# Mutations in a nanobody designed against a Pseudomonas anti-sigma factor antagonist

Target sequence (possibly one domain of the protein): MSPMTYFLNDALVVNLDGELDAKSVHDLRPCFEELADAGKSVVLDMSEVSFIDSSGIGAIVFLYKRLVARQFSVSVIGLRPQPRELFMMLRINKTIACHDNLKAFLGRQAHKVAV

Starting nanobody sequence: DVQLVESGGGLVQAGGSLRVSCAASGRSVNNFAMGWFRQAPGKEREFVAAITARSGLKYYADSVKGRFTISRDSAKNTVYLQMNSLKPEDTAVYYCAAGVSRSVRYIDRPGFYDYWGQGTQVTVSS

In silico complex, binder last:
Amino acid sequence: MSPMTYFLNDALVVNLDGELDAKSVHDLRPCFEELADAGKSVVLDMSEVSFIDSSGIGAIVFLYKRLVARQFSVSVIGLRPQPRELFMMLRINKTIACHDNLKAFLGRQAHKVAV
Amino acid sequence: DVQLVESGGGLVQAGGSLRVSCAASGRSVNNFAMGWFRQAPGKEREFVAAITARSGLKYYADSVKGRFTISRDSAKNTVYLQMNSLKPEDTAVYYCAAGVSRSVRYIDRPGFYDYWGQGTQVTVSS
Repeated sequence: MSPMTYFLNDALVVNLDGELDAKSVHDLRPCFEELADAGKSVVLDMSEVSFIDSSGIGAIVFLYKRLVARQFSVSVIGLRPQPRELFMMLRINKTIACHDNLKAFLGRQAHKVAV
Repeated sequence: DVQLVESGGGLVQAGGSLRVSCAASGRSVNNFAMGWFRQAPGKEREFVAAITARSGLKYYADSVKGRFTISRDSAKNTVYLQMNSLKPEDTAVYYCAAGVSRSVRYIDRPGFYDYWGQGTQVTVSS
């Protein structure tokens, strides 16, 4: 299964859905490797992601490390209860910016430019 | 070399749907990043959608997200663009393109693509 990606300003928005576990991550890994080479910052839309485990976290961290090394960023939007809890427990939210939705992400970008 | 022939264009009312096709010959579509571009009179050719050779990632212009879907049928050596909820602003000649580069950094740029079809006209009436 390939995620749907669209261009928004200078970033790519990647729609994820379902469960991010060892099986789905096996299918996602080639896509994330390609995204890491895309030369743009990425917003992961997790609003349709019902579950994530350590494999899913590992995939997101992999993408984060590759993009940051190239001076690009990763942000996450739409964390549902279980993914949000795991992000907080592992303190991923302290490293990877999280926003409630795309509107909140875009509002954060506008404030960043003004400062 | 690969030859690309678009088809399926036509006249459709706003809110309607249309599928355009890009038949490839000479080489497999699986070897290329495949893209759709469109050009309205007096405007520059603009990116619509692409599907990568490497992982099959699907990229879309913001203006068509949620309405258009790109897909690839390897058995028919054909790429499709399914266009739903069509608007008068979608009126254009739609071009299929194939790119050999493995770097997808500029996949939304016409210069990324090495081979182009002749185009198929899509007209959306109000």

The site on this anti-sigma factor antagonist combined a strand running from Met4 to Leu8 with a helix spanning Pro30 to Ala38. The nanobody's CDR2 and adjoining framework paired with the strand through backbone hydrogen bonds. CDR2 also lay against the helix, while CDR3 reached the target's Phe7 and Ala38. Both chains are numbered sequentially, without an antibody numbering scheme.

All structures and binding effects were computed with a structure prediction model, and none was measured. Each mutant was compared with its parent, the best design up to that point.

## Thr52 to Arg

Thr52, in CDR2, packed against the target's Glu34 and hydrogen-bonded to it. Mutation to Arg caused a large predicted loss, and no reliable pose emerged. Although Arg complements glutamate in charge, it was probably too long for a space suited to a short hydroxyl side chain.

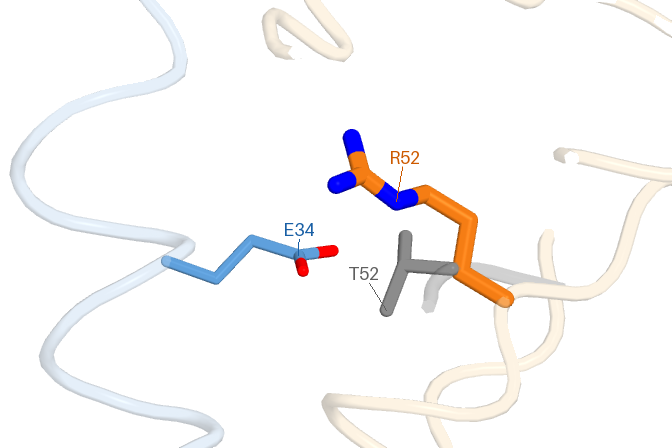
Thr52 to Arg beside target Glu34, with the old side chain gray, the new one orange and target residues blue. Throughout, dashed lines are the polar contacts of just the one model drawn; some don't hold up in repeat predictions, and the text doesn't count them.

## Ser55 to Thr

Ser55, also in CDR2, lay against the target's Pro30, Cys31 and Glu34, bonding to Glu34 through both side chain and backbone. With Thr, the modelled interaction got stronger, and this mutant became the parent.

Thr55 kept the packing and the side-chain hydrogen bond, while its backbone bonded to target Ser2 instead. Nanobody Tyr59 gained contact with target Leu35, and Arg54 left the target's Glu34 and Asp37, pairing with Glu33. The added methyl group plausibly improved the fit against the helix without sacrificing the hydroxyl.

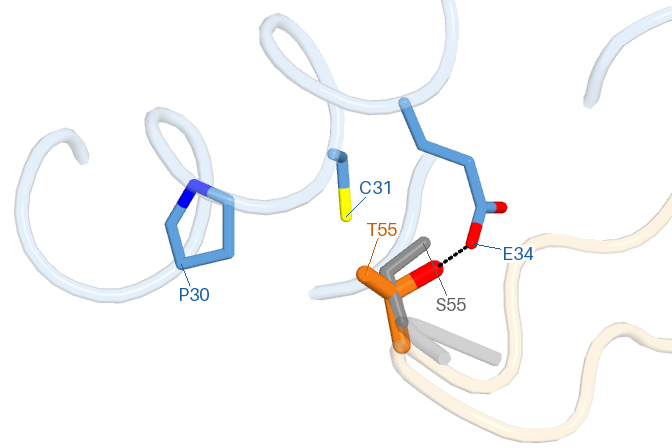
Ser55 to Thr with target Pro30, Cys31 and Glu34.

## Val104 to Gly

In CDR3, Val104 rested on the target's Glu34 and Ala38. Replacing it with Gly left predicted binding about the same, so the parent was retained. Gly104 only grazed Ala38, but nanobody Arg54 regained its packing on Glu34 and its salt bridge to Asp37. Either the valine contributed little or these contacts compensated.

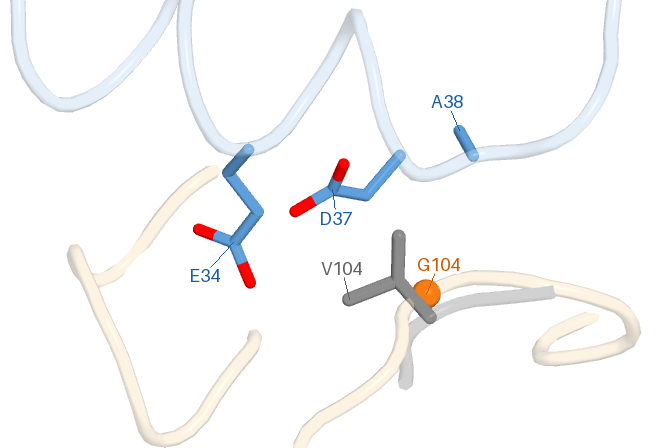
Val104 to Gly with target Glu34, Asp37 and Ala38.

## Val104 to His

The same valine, still against target Glu34 and Ala38, was next changed to His. The predicted effect was strongly negative. His104 hardly touched either residue, and in CDR2, Thr52 lost its packing on Glu34 and Leu57 its packing on Cys31. Since Gly was tolerated, the likely problem was a bulky ring disturbing the neighboring loop's fit.

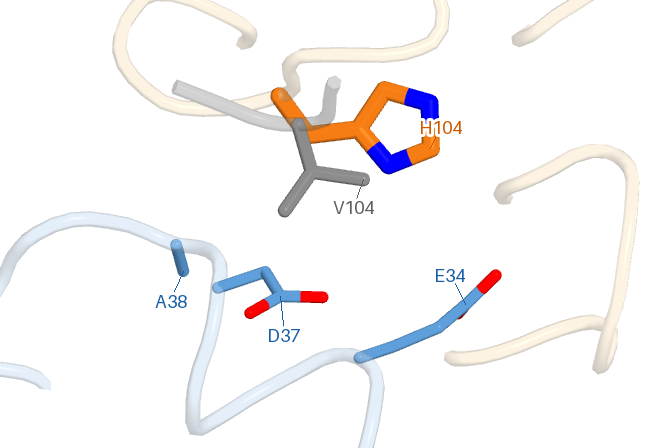
Val104 to His with target Glu34, Asp37 and Ala38.

## Asp108 to Phe

Asp108 of CDR3 packed on the target's Phe7. The Phe mutant was predicted to bind far more weakly. The new ring still met Phe7 and also reached target Lys40, so lost contacts did not explain the result. Aspartate may have supported the loop's shape or suited the nearby positive charge.

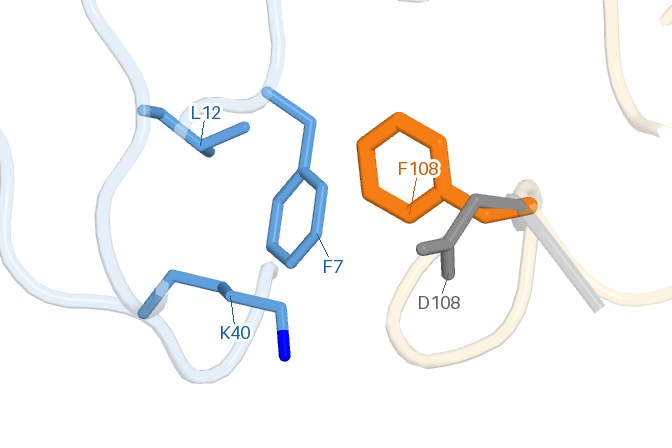
Asp108 to Phe with target Phe7, Leu12 and Lys40.

## Arg54 to Tyr

Arg54, in CDR2, formed a salt bridge with the target's Glu33. Substituting Tyr made the modelled interaction much weaker. The mutant could not be placed with confidence, leaving the cause uncertain, though a rigid ring may have fitted poorly beside the helix.

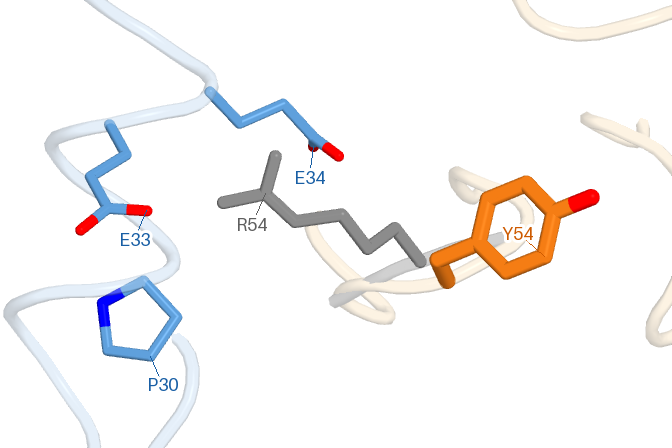
Arg54 to Tyr, laid onto the parent's pose, with target Pro30, Glu33 and Glu34.

## Arg54 to His

His was then tried in place of the arginine that paired with target Glu33. A large predicted loss followed, and the pose shifted.

His54 packed on the target's Pro30, Cys31 and Glu34 and made backbone hydrogen bonds to Ser2 and Glu34. Nanobody Thr55 gained contacts, but Thr52 lost its hold on Glu34 and framework Phe47 left target Phe7. The ring appeared to settle on the helix at the expense of the established fit.

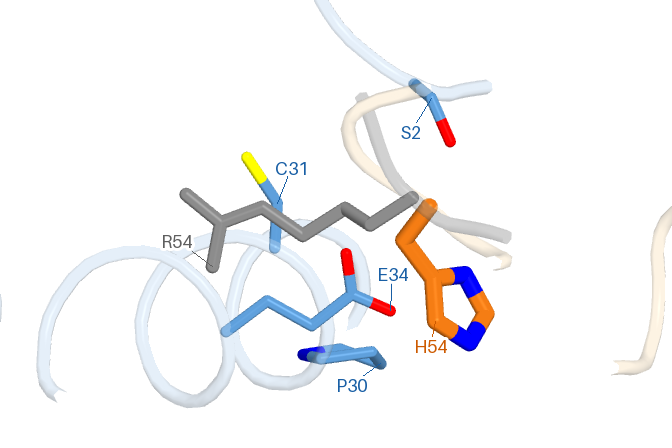
Arg54 to His, with the parent laid onto the new pose, beside target Ser2, Pro30, Cys31 and Glu34.

## Val100 to Pro and Tyr106 to Gly

Neither Val100 nor Tyr106, both in CDR3, made steady contact with the target. Changing them together to Pro and Gly produced a predicted gain, and both mutations were carried forward.

Pro100 remained clear of the target and Gly106 just brushed its Ala38, so direct contacts offered little explanation. Proline restricts a backbone and glycine permits unusual turns, which may have favored a better loop conformation. Their separate contributions were not resolved.

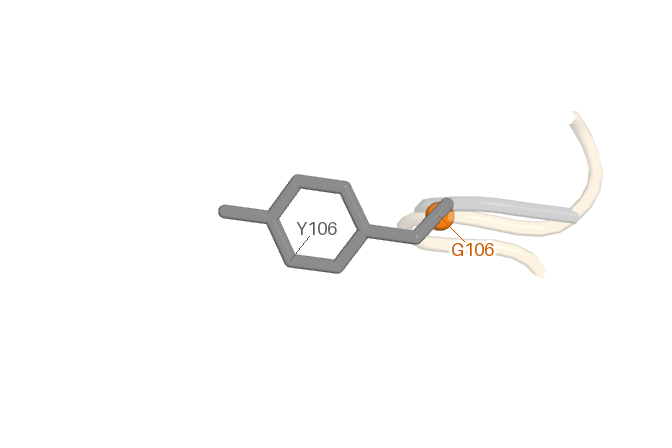
Tyr106 to Gly, with no target residue near enough to be drawn.

## Thr55 to Gln and Ser103 to Tyr

Thr55 packed on the target's Pro30, Cys31 and Glu34 and hydrogen-bonded to Ser2 and Glu34, whereas Ser103 in CDR3 had no steady contact. With Gln and Tyr in their places, the modelled interaction weakened sharply.

Gln55 kept the packing but lost both hydrogen bonds, and Tyr103 found no lasting partner. The missing bonds were a plausible cause, although an effect of Tyr103 on CDR3 could not be excluded.

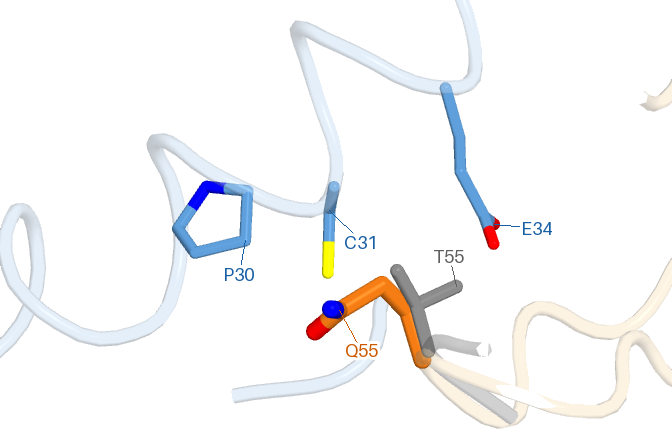
Thr55 to Gln with target Pro30, Cys31 and Glu34.

## Thr55 to Tyr and Tyr59 to Asp

This mutant changed Thr55, on the target helix, to Tyr, and Tyr59 to Asp. Tyr59 of CDR2 had spanned the target's Thr5, Phe7, Leu12 and Leu35 and hydrogen-bonded to Glu34. The predicted loss was large, with no dependable pose.

Tyr55 may have crowded the helix, while Asp59 removed a ring from a largely hydrophobic patch and put negative charge near Glu34. Either could have been responsible.

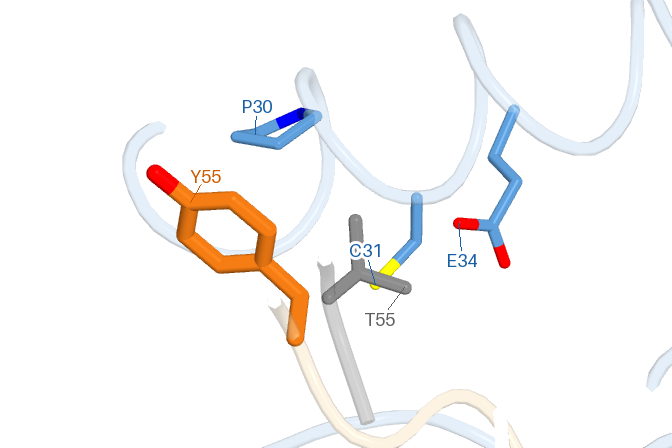
Thr55 to Tyr, laid onto the parent's pose, with target Pro30, Cys31 and Glu34.

## Arg54 to Ser

Arg54, still paired with target Glu33, was shortened to Ser. The predicted effect was roughly neutral, and the parent stayed. Ser54 made only marginal contact with target Glu34. The salt bridge therefore seemed dispensable, suggesting that the losses with Tyr and His arose from their rings.

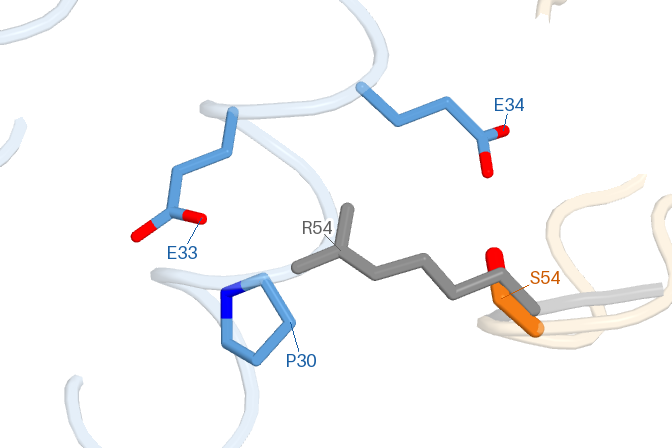
Arg54 to Ser with target Pro30, Glu33 and Glu34.

## Arg54 to Lys

Lys offered another positive side chain in place of the arginine bridging to target Glu33. Predicted binding changed little, and the mutation was not kept. Lys54 formed no salt bridge and merely skimmed target Glu34. Its tolerance suggested that length was acceptable here if the side chain was flexible.

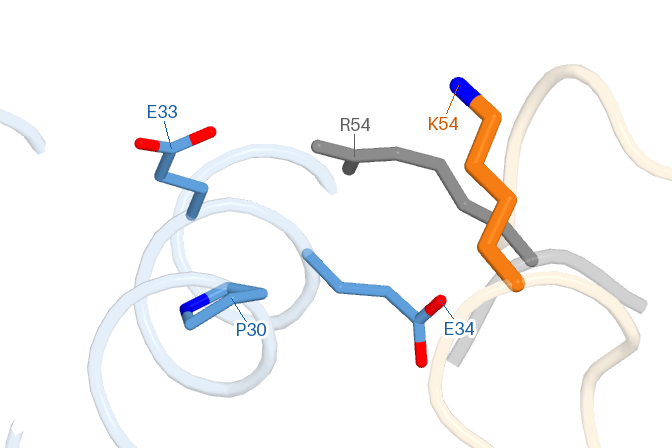
Arg54 to Lys with target Pro30, Glu33 and Glu34.

## Arg105 to Met

Arg105 of CDR3 leaned on the target's Ala38. Mutation to Met brought no clear predicted gain or loss, so Arg remained. Met105 lightly touched target Asp37, Ala38 and Gly39. Positive charge apparently mattered little at this edge of the site.

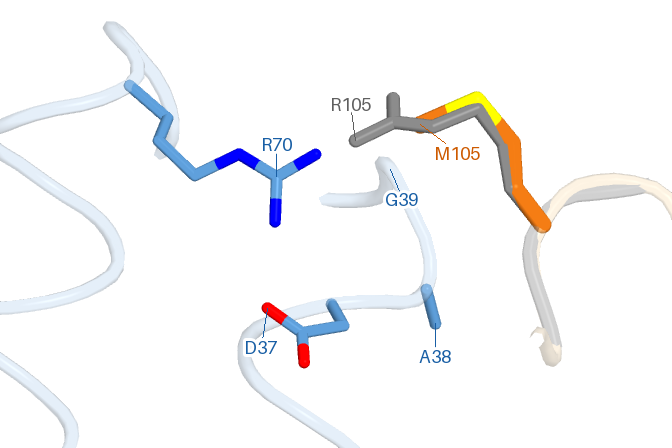
Arg105 to Met with target Asp37, Ala38, Gly39 and Arg70.

## Arg54 to Tyr with Pro100 and Gly106 present

Tyr was tested again at position 54, where Arg bridged to target Glu33, now in the parent with the altered CDR3. This mutant was predicted to bind much more weakly.

It adopted a different pose, with Tyr54 on the target's Pro30, Cys31 and Glu34 and backbone hydrogen bonds to Thr5 and Glu34. As with His, the ring occupied the patch normally held by Thr55, suggesting that it displaced the preferred arrangement.

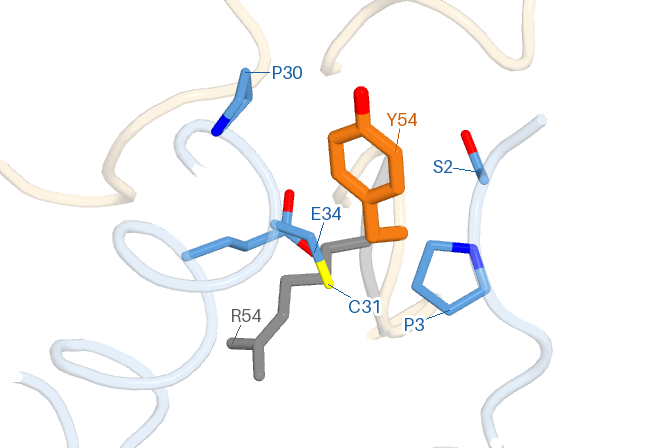
Arg54 to Tyr, with the parent laid onto the new pose, beside target Ser2, Pro3, Pro30, Cys31 and Glu34.

## Gly56 to Trp and Leu57 to Glu

In CDR2, Gly56 scarcely touched the target's Ser2, while Leu57 nestled among its Pro3, Cys31, Glu34 and Leu35. Changing them to Trp and Glu had a strongly negative predicted effect, and the pose became uncertain.

Glu57 would have placed a charge against mostly nonpolar residues and beside Glu34, and Trp56 may have strained the turn. Neither was tested alone.

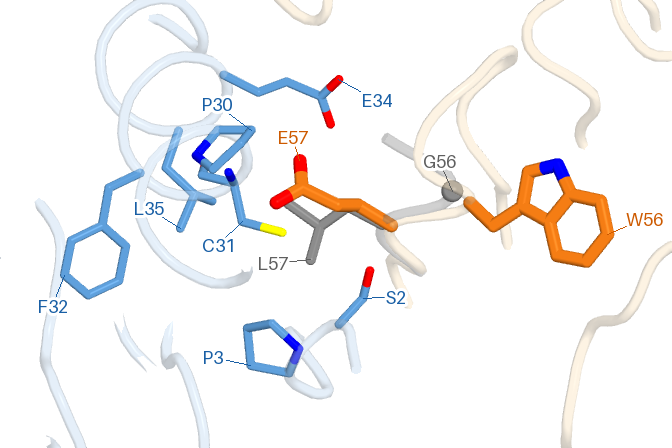
Gly56 to Trp and Leu57 to Glu, laid onto the parent's pose, with target residues including Ser2, Pro3, Cys31, Glu34 and Leu35.

## Ile107 to Leu

Ile107 in CDR3 packed against the target's Phe7. With Leu, the nanobody was predicted to bind more tightly, and the mutation was kept.

Leu107 made no steady target contact, and nanobody Arg105 lost its packing on Ala38, so the contacts did not account for the gain. Moving the side-chain branch away from the backbone may have eased the loop's conformation.

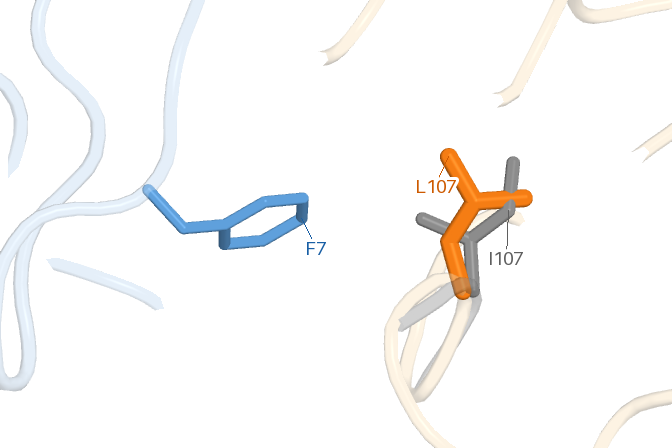
Ile107 to Leu with target Phe7.

## The final design

The best design combined Ser55 to Thr, Val100 to Pro, Tyr106 to Gly and Ile107 to Leu. Its interface was modelled with confidence, and it was predicted to bind far more tightly than the starting nanobody.

Final sequence: DVQLVESGGGLVQAGGSLRVSCAASGRSVNNFAMGWFRQAPGKEREFVAAITARTGLKYYADSVKGRFTISRDSAKNTVYLQMNSLKPEDTAVYYCAAGPSRSVRGLDRPGFYDYWGQGTQVTVSS

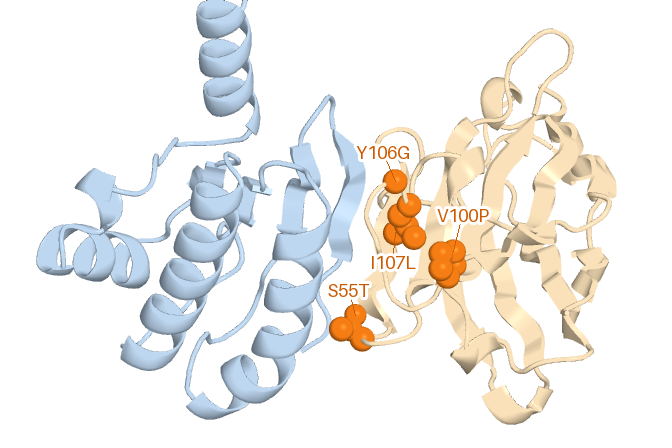
The final complex, with the target pale blue, the nanobody pale orange and side chains that differ from the start as orange spheres.

## What the predictions favored

On the target helix, the predictions favored short hydroxyl side chains that hydrogen-bonded to Glu34, with Thr at nanobody positions 52 and 55. Leu57 and Tyr59 covered the largely nonpolar surface between helix and strand, and making either acidic was unfavorable, though only tested in double mutants. Along the target strand, nanobody Lys58 and Tyr60 supplied backbone pairing, Phe47 and Asp108 met Phe7, and Asp62 and Lys65 lay against Tyr6. Of these, only Asp108 was varied.

Position 54 accepted Arg, Lys or Ser, position 104 Val or Gly, and position 105 Arg or Met. The changes to avoid were Arg at 52, Tyr or His at 54, His at 104, Phe at 108 and, less certainly, larger side chains at 55 and 56. In CDR3, the predictions favored Pro100 with Gly106, and Leu107, probably for loop shape, since none made firm contact with the target.